Scientist: The target is glucosamine 6-phosphate N-acetyltransferase from Trichoplax, possibly one domain of it.
Target sequence: MADESSTTALYDCKLLADLDFGTLNLKLPSGSSPLNPSPSLVVRPLQRDDFDKGYLQLLSNLTEVGDVTKEMFYKRFDHMKSWQNSHFVTVIEDTSTGKIIGNTTLVIEQKFIHCATYRGRIEDVIVDDAYRGKQLAKILVGSMVLLSEKVDCYKLTLECTEDYMPFYQKFGLATNQSRYMQKKFFDVKS
Starting template, a nanobody, numbered sequentially along the chain: QVQLVESGGGSAQPGGSLRLSCAVSGSILAGSAVGWFRQAPGKQRELVARILINFDFTNYADSVKGRFTISRDNGWNTVYLQSNSLKPEDSAVYYCNVRKAEYGTTDVYDYWGQGTQVTVSS

This is the structural model for those sequences.
């Protein structure tokens, strides 16, 4: 039996429950909600035991994950949790299979500018291919947009390829004159 | 690598329909996109339709909205373009494209098929 700490959530689920999803114009079946978009699908904070629910396997469809042990995952999880409201990693669990099938991360950057407020950054958005047609990406991204506003971010950012711009533009994100610049310190295999 | 083979082209009468297929082999990442482009003689290659791997999100050129539909099978082995209400201006070589993109980088790789001819009589 996993100890009770293995089901500890990364952040307070009330932050999701209190969001005004009405602004997202979701077309959900009767009797469902944004946090329960179908009878078996639950939108919630990442939990410590999600390591055993295929979380890293889902992420491997985005990019290289490598050999992440349970110990490594727990250490990172516990560190993120120790900085309250620094990482809102939000998942979708299919309770009928016990698997994580969706993810989004909202990273909160503390700033001194703009009266010492915050900036949000969305990362790691993915929905399992088998779950298309359920507006899950819209729920994931939309919830992080709403959460950014709720936690007093002055701005929300992300980066994406040109192909994905029309999707994100539906949430009010727009390009500007800035350029993304990177320096790689090791090769990443896809 | 990604390899693409188009099929389903041919001749049609105005108002007719054709269904184009693109057989996709090789690994593609969730950040990738699949699209159909076309090129008429003397014109630049233009986007017709695109579908995003991660979100199953589609978008279309204005000239084909309501007439063309992009779709795919489970597993992304085949991507389709259902082309209805064909017009002479739809005549072109149609190319399947995969834009393979790793999340969190600017590394984008385009893969193209050989093309399939669509001819709509005037």
């Amino acid at each position: 039996m996993a100890d009770e700490s293995s089901t500890t959530a990364l952040y307070d689920c009330k932050l999701l429950a209190d969001l005004d999803f009405g602004t997202l114009n979701l077309k959900l079946p009767s009797g469902s909600s944004p946090l329960n978009p179908s009878p078996s699908l639950v939108v919630r904070p990442l939990q410590r035991d999600d390591f055993d629910k295929g979380y890293l396997q889902l992420l491997s469809n985005l990019t290289e994950v490598g050999d992440v042990t349970k110990e490594m995952f727990y250490k990172r999880f516990d560190h993120m949790k120790s900085w309250q409201n620094s990482h809102f990693v939000t998942v979708i669990e299919d309770t009928s299979t016990g698997k994580i099938i969706g993810n989004t991360t909202l990273v909160i950057e503390q700033k001194f500018i703009h009266c010492a407020t915050y900036r949000g950054r969305i990362e790691d958005v993915i929905v399992d291919d088998a779950y298309r047609g359920k507006q899950l990406a819209k729920i994931l991204v939309g919830s992080m947009v709403l959460l950014s506003e709720k936690v007093d971010c002055y701005k929300l950012t992300l980066e994406c390829t040109e192909d994905y711009m029309p999707f994100y533009q539906k949430f009010g994100l727009a390009t500007n004159q800035s350029r993304y610049m990177q320096k790689k310190f090791f090769d990443v295999k896809s | 690598q990604v390899q693409l083979v188009e099929s389903g082209g041919g001749s049609a009468q105005p108002g007719g329909s054709l269904r184009l297929s693109c057989a996709v082999s090789g690994s593609i990442l969730a950040g990738s996109a699949v699209g159909w482009f076309r090129q008429a003689p003397g014109k630049q290659r233009e986007l017709v339709a695109r579908i995003l791997i991660n979100f199953d999100f589609t978008n279309y050129a204005d000239s084909v909205k309501g007439r063309f539909t992009i779709s795919r099978d489970n597993g992304w082995n085949t991507v389709y373009l259902q082309s209805n209400s064909l017009k002479p201006e739809d005549s072109a070589v149609y190319y399947c494209n995969v834009r393979k993109a790793e999340y969190g980088t600017t590394d984008v790789y385009d893969y193209w098929g050989q093309g399939t001819q669509v001819t709509v009589s005037s």
Every binding outcome we discuss is a prediction drawn from modelled complexes of the two proteins, not a measurement. The first variant makes three replacements: L to F at position 52 and F to N at position 55, both in CDR2, and Y to W at position 103 in CDR3. How does it compare with the template?

Colleague: Predicted binding is much weaker, so the template stays. In the template, L52 lies against target D163 and Y164, while F55 fills a largely greasy patch made by V125, A137, Y164, F167 and Y168. Y103 touches L62, E123 and D124, and its side chain hydrogen-bonds to the backbone of D124. The variant has no reliably modelled placement, so its new contacts can't be read. A small polar N in place of the F55 ring is a plausible cause, but three changes came together and none can be singled out.

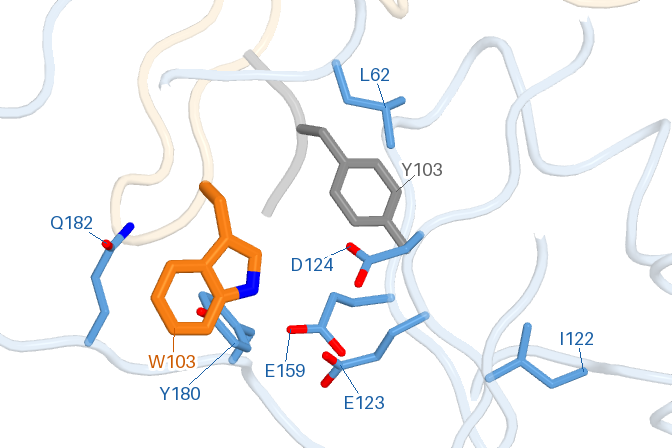
Y to W at position 103, laid onto the earlier design's pose, with the old side chain in gray, the new one in orange and target residues including L62, D124 and Q182 in blue. Throughout, dashed lines are the polar contacts of just the one model drawn; some don't hold up in repeat predictions, and the text doesn't count them.

Scientist: The next variant stays in CDR2, with F to Y at position 55 and F to I at position 57. What happens?

Colleague: This pair is predicted to impair binding severely, and the template is unchanged. F55 sits in the patch just described. F57 is its neighbour on the target surface, resting on P166, F167 and K170. Again the model gives no dependable placement for the variant. The Y brings a polar hydroxyl to a mostly apolar patch, and the I gives up an aromatic ring. Either could hurt, and this variant doesn't separate them.

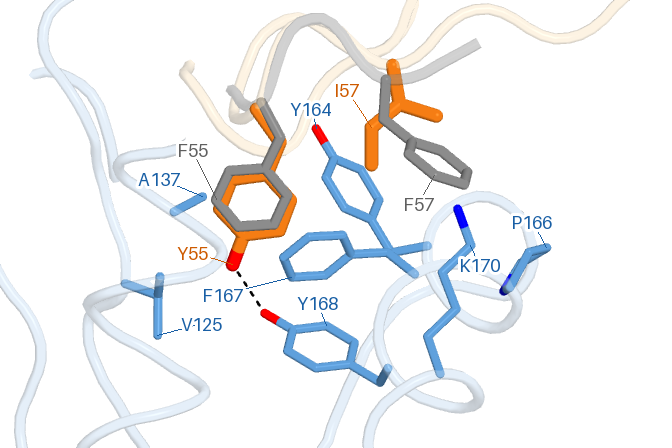
F to Y at position 55 and F to I at position 57, shown with target residues V125, A137, Y164, P166, F167, Y168 and K170.

Scientist: What about L to Y at position 52 in CDR2, together with R to Y at position 99 in CDR3?

Colleague: Much weaker predicted binding, so we keep the template. Both residues meet target D163: L52 lies against it and Y164, and R99 forms a salt bridge with it. Y carries no positive charge, so that salt bridge can't form at position 99, which probably contributes. The larger, more polar side chain at position 52 may matter too. With no trustworthy pose for the variant, the shares stay unknown.

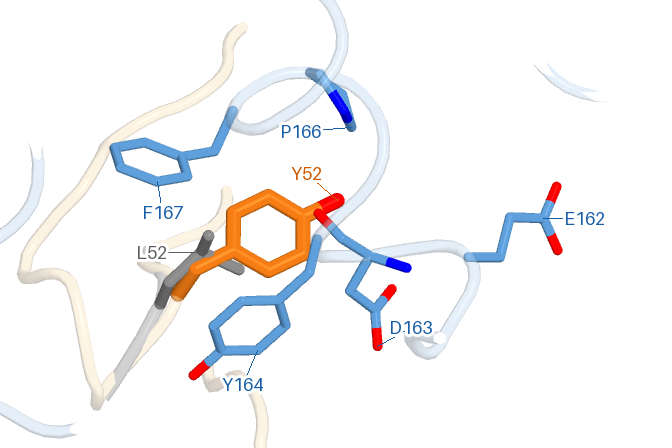
L to Y at position 52, laid onto the earlier design's pose, with target residues E162, D163, Y164, P166 and F167.

Scientist: Now two CDR1 replacements, L to F at position 29 and S to G at position 32.

Colleague: Predicted binding is essentially unchanged, and the template is kept. L29 only grazes target N61 and L62, and F29 does much the same while also reaching S60. S32 hydrogen-bonds to Y164 through its own backbone, and G32 keeps that bond. That likely explains the tolerance: the S side chain wasn't making the contact. E102 also gains a side-chain hydrogen bond to the backbone of E64, with no clear benefit.

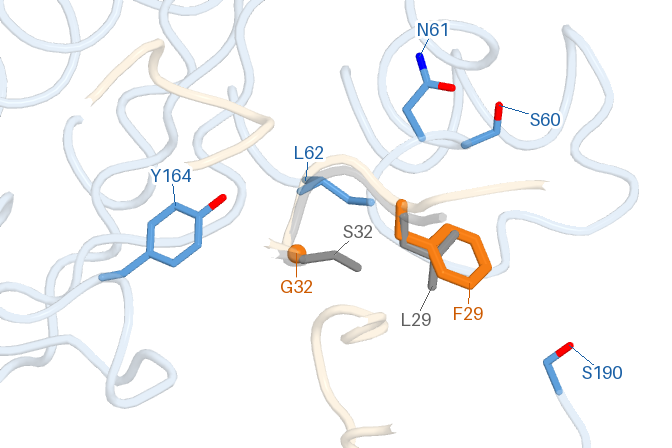
L to F at position 29 and S to G at position 32, near target residues S60, N61, L62, Y164 and S190.

Scientist: Back to CDR2 for R to N at position 50 and N to G at position 54. Does the prediction move?

Colleague: It does: predicted binding is far stronger, and this variant becomes the new template. R50 had a salt bridge with target D163, and N50 replaces it with a hydrogen bond to the same residue. N54 had side-chain hydrogen bonds to the backbones of V125 and V127, a backbone hydrogen bond to Y164, and contact with I126 and Y164. G54 merely grazes V127, D129 and A137.

Elsewhere, the side chain of D56 gains hydrogen bonds to the backbones of K134 and Q135, and that of N59 gains one to the backbone of D163. Against that, A30 loses its backbone hydrogen bond to Y164, W76 its hydrogen bond to D129, and E102 its contact with T63. Perhaps the two smaller side chains let the loop settle so that D56 and N59 can reach the target. The replacements came as a pair, so the gain belongs to both.

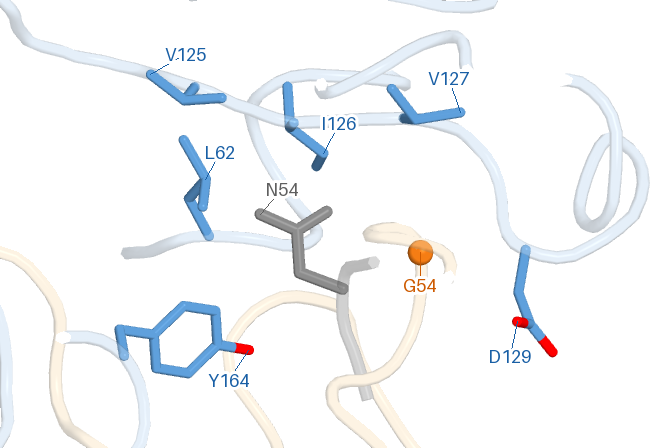
N to G at position 54, with target residues L62, V125, I126, V127, D129 and Y164.

Scientist: Suppose both of those positions go back, N to R at position 50 and G to N at position 54, with F to Y at position 57 added.

Colleague: The prediction falls sharply, and the template stays with N50 and G54. The hydrogen bond from N50 to target D163 is given up, and F57 loses its plain ring over P166, F167 and K170. No placement of this variant can be trusted. Restoring the two older residues fits with losing the earlier gain, while the hydroxyl on Y57 may add a penalty beside P166 and F167. The variant can't tell us how much each contributes.

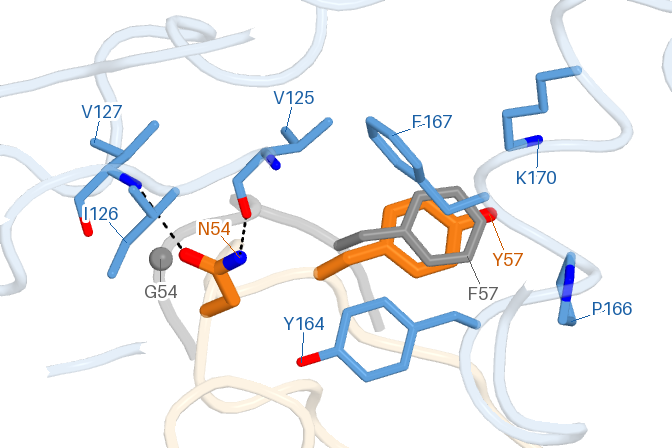
G to N at position 54 and F to Y at position 57, with target residues V125, I126, V127, Y164, P166, F167 and K170.

Scientist: And two apolar swaps in CDR2, L to F at position 52 and I to L at position 53?

Colleague: Much weaker again in the predictions, so the template holds. L52 rests on target D163 and Y164, and I53 on D129. Both replacements keep the greasy character, so polarity is no explanation. F is bulkier than L, which may be a problem at position 52, whereas I and L differ only in shape. The variant has no dependable pose, and the contacts don't settle the matter.

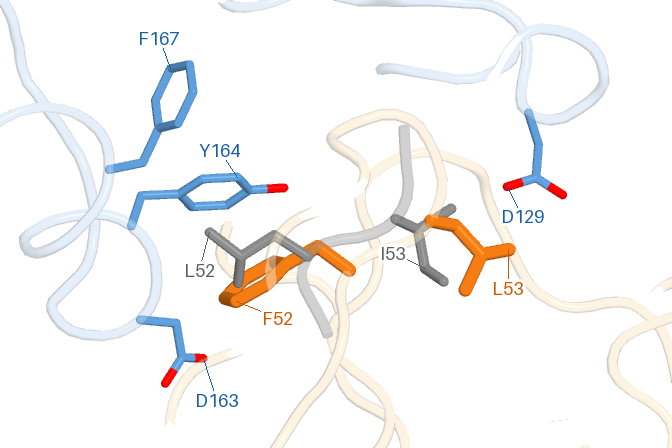
L to F at position 52 and I to L at position 53, with target residues D129, D163, Y164 and F167.

Scientist: Next, A to V at position 30 in CDR1 and G to F at position 104 in CDR3.

Colleague: This variant is predicted to impair binding, though less drastically than many others, and it isn't carried forward. V30 keeps the contact A30 had with target I126. G104 just grazes Y180, and F104 just grazes Q182 instead. Those contacts hardly account for the loss. One possibility is that a large apolar ring at position 104 gains almost nothing from the target in return for its size.

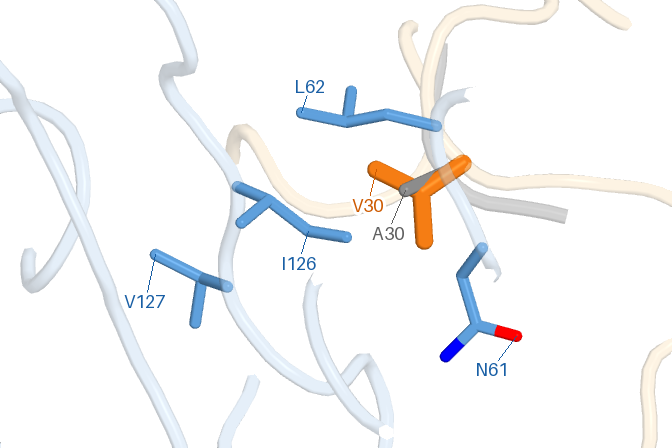
A to V at position 30, with target residues N61, L62, I126 and V127.

Scientist: Position 30 again, now A to L, combined with D to F at position 56 in CDR2.

Colleague: Predicted binding drops a long way, and the template remains. A30 has only its contact with target I126. D56 does much more: it lies against R132 and G133, and its side chain hydrogen-bonds to the backbones of G133, K134 and Q135. F can't make those hydrogen bonds and has no charge to offer R132, a likely reason for the fall. L30 may contribute as well, and the variant's pose is too uncertain to say.

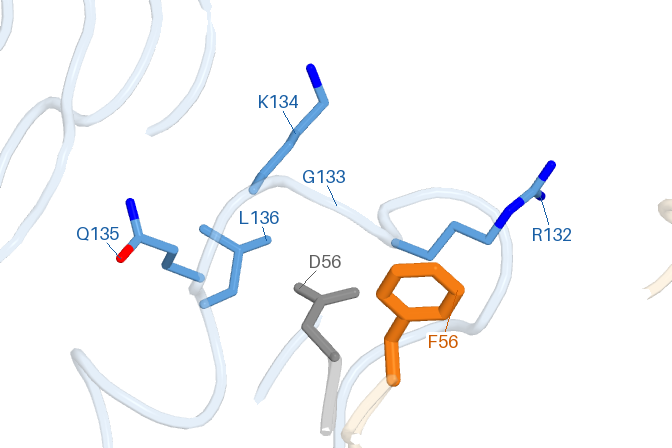
D to F at position 56, with target residues R132, G133, K134, Q135 and L136.

Scientist: Three replacements in CDR3 now: E to K at position 102, Y to N at position 103 and T to H at position 105.

Colleague: Together they are predicted to improve binding, and the variant becomes the template. E102 rests on target V188, while K102 only grazes L62. Y103 touches L62 and D124 and hydrogen-bonds to the backbone of D124; N103 leaves both and lies against V188. At position 105, contact moves from Q182 to C160. On paper that is a hydrogen bond lost and no new one gained, so the contacts don't explain the improvement. Nor can it be assigned to any one of the three.

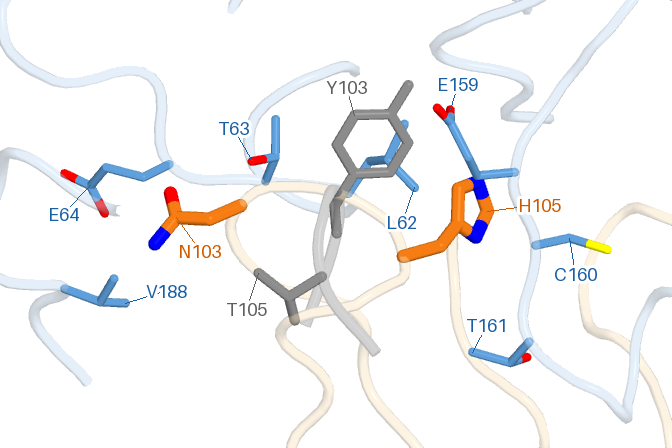
Y to N at position 103 and T to H at position 105, with target residues L62, T63, E64, E159, C160, T161 and V188.

Scientist: With that template, how do G to V at position 54 and R to K at position 99 fare?

Colleague: Badly: predicted binding is much weaker, and the template is retained. G54 grazes target V127 and A137, and R99 holds its salt bridge with D163. K is also positively charged, so keeping the charge at position 99 isn't enough to save this variant. V54 adds bulk where the template has no side chain to speak of, which may be the larger problem. No reliable pose is available to test that.

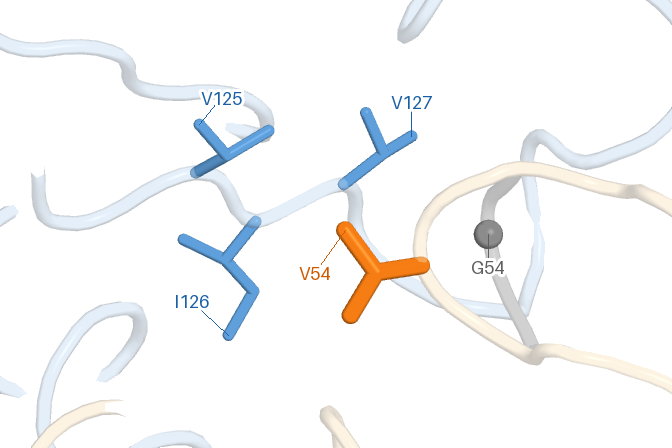
G to V at position 54, with target residues V125, I126 and V127.

Scientist: What if position 54 goes from G to N while position 56 goes from D to F?

Colleague: Far weaker in the predictions, and the template stands. This time the pose can be read. N54 recovers its side-chain hydrogen bonds to the backbones of target V125 and V127, its backbone hydrogen bond to Y164, and its contact with I126 and Y164. A30 and N61 pair backbone to backbone, W76 hydrogen-bonds to D129, and F55 touches Y168.

On the other side, F56 keeps only its contact with R132 and loses the hydrogen bonds to G133, K134 and Q135, while I53 leaves D129. So a longer list of contacts around N54 doesn't rescue the design. Losing the polar, charged side chain of D56 probably matters, though N54 may also be a poor fit.

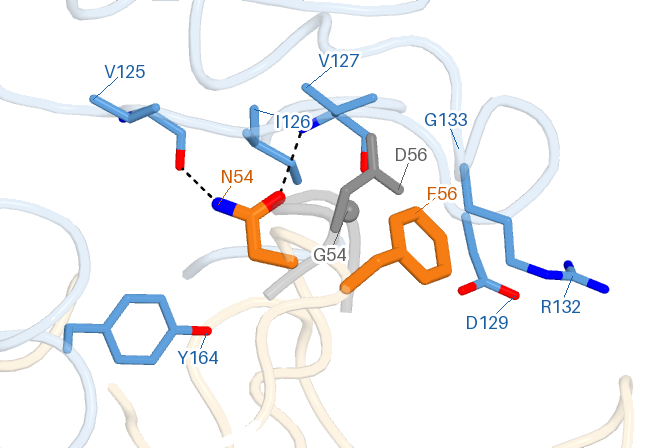
D to F at position 56 and G to N at position 54, with target residues V125, I126, V127, D129, R132, G133 and Y164.

Scientist: Then G to K at position 54, F to W at position 57, and V to L at position 108 in CDR3?

Colleague: That trio is predicted to impair binding strongly, leaving the template as it was. G54 has its light touch on target V127 and A137, F57 covers P166, F167 and K170, and V108 rests on T161. K54 is long and charged beside two apolar residues, a plausible source of trouble. W57 is still aromatic but larger than F. The pose is unreliable, so the blame can't be divided.

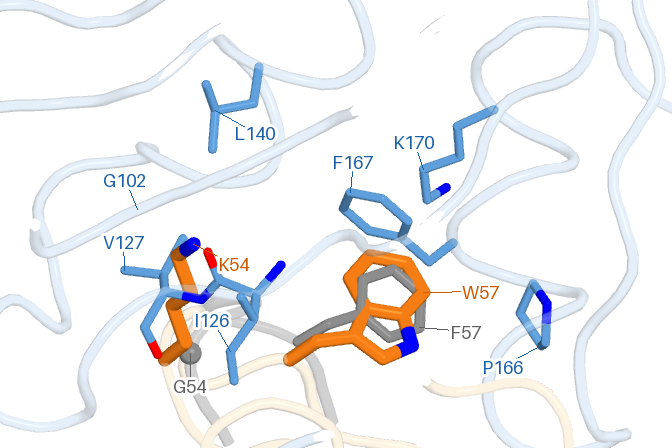
F to W at position 57 and G to K at position 54, laid onto the earlier design's pose, with target residues including V127, P166, F167 and K170.

Scientist: Another set of three: A to F at position 30, F to R at position 55, and Y to N at position 109 in CDR3.

Colleague: Predicted binding is much weaker, and the template is kept. A30 touches target N61 and I126, and F55 occupies the patch of V125, A137, Y164 and F167. Y109 has no lasting contact with the target. Putting a charged R where F55 meets mostly apolar residues is the likeliest fault, but the large ring at position 30 could also hurt, and the model offers no firm pose.

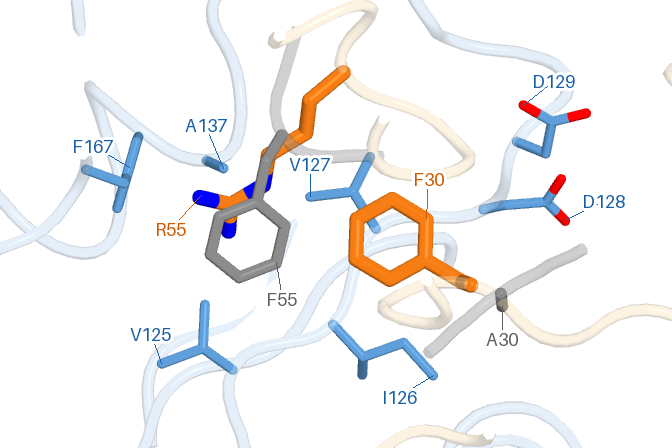
F to R at position 55 and A to F at position 30, laid onto the earlier design's pose, with target residues including V125, I126, A137 and F167.

Scientist: How about N to L at position 50, I to T at position 53, and R to Y at position 99?

Colleague: A large predicted loss, so the template carries on. The binder shifts on the target. L50 and Y99 only graze target D163, where N50 had a hydrogen bond and R99 a salt bridge, and T53 only grazes D129. N59 drops its hydrogen bond to the backbone of D163 and moves onto P166, H105 leaves C160, and D107 loses its salt bridge with K184. New backbone hydrogen bonds from G31 to Y164 and from G54 to D129 don't make up for this. The likely reason is that D163, an acid, is left without its polar and charged partners.

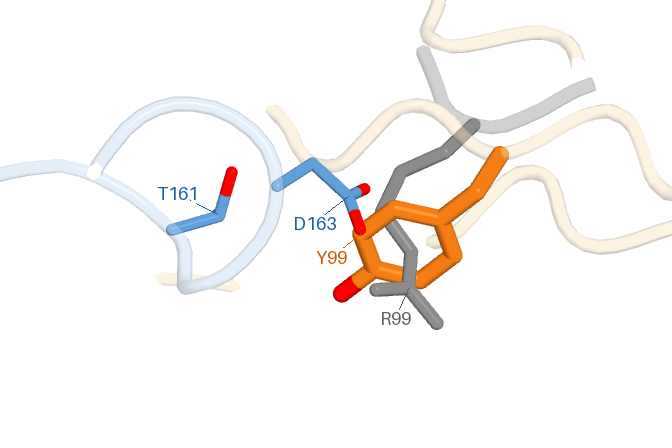
R to Y at position 99, with target residues T161 and D163.

Scientist: The last variant has G to L at position 54, D to F at position 56, and K to Y at position 100 in CDR3.

Colleague: It too has much weaker predicted binding, and the template is unchanged. G54 grazes target V127 and A137, D56 serves R132 and the backbones of G133, K134 and Q135, and K100 grazes N61. F56 gives up the charge and the hydrogen bonds, which probably counts most, and L54 adds bulk. The pose is too uncertain to go further.

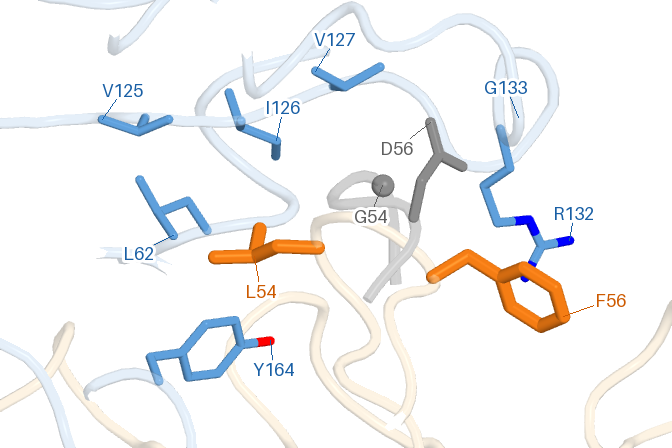
D to F at position 56 and G to L at position 54, with target residues L62, V125, I126, V127, R132, G133 and Y164.

Scientist: So which design stands at the end?

Colleague: The one with N50, G54, K102, N103 and H105, whose predicted binding is far stronger than the starting design's. Its modelled interface deserves moderate confidence.
Final design: QVQLVESGGGSAQPGGSLRLSCAVSGSILAGSAVGWFRQAPGKQRELVANILIGFDFTNYADSVKGRFTISRDNGWNTVYLQSNSLKPEDSAVYYCNVRKAKNGHTDVYDYWGQGTQVTVSS

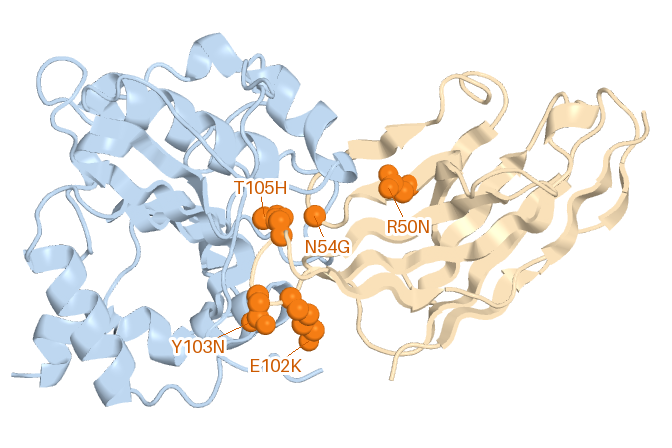
The whole final complex, with the target in pale blue, the binder in pale orange and the side chains that differ from the start as orange spheres.

Scientist: What does this target want from a binder, then?

Colleague: The predictions favor a CDR2 that mixes greasy and polar contacts. Positions 55 and 57 want F: Y, N and R all appear in losing variants at 55, as do I, Y and W at 57. Position 52 favors L over the larger F and Y, and I53 is best left alone. D56 should stay acidic and able to hydrogen-bond, since F fails there in three different combinations.

Around target D163, the predictions favor N at position 50 and R at position 99; even K, which keeps the charge, sits in a losing variant at 99. Position 54 favors G, with N, V, K and L all in losing variants.

Scientist: And the other loops?

Colleague: In CDR1, keep A30 small, as V, L and F all come with losses, while positions 29 and 32 look tolerant. In CDR3, K102, N103 and H105 are favored as a set, for reasons the contacts don't show. The salt bridge from D107 to target K184 looks worth keeping, though D107 itself is never replaced.

What to avoid is bulk at position 54, polar or charged groups at position 55, and the loss of charge at positions 56 and 99. Most of these replacements were made in company, so each lesson is a leaning in the predictions, not an isolated effect.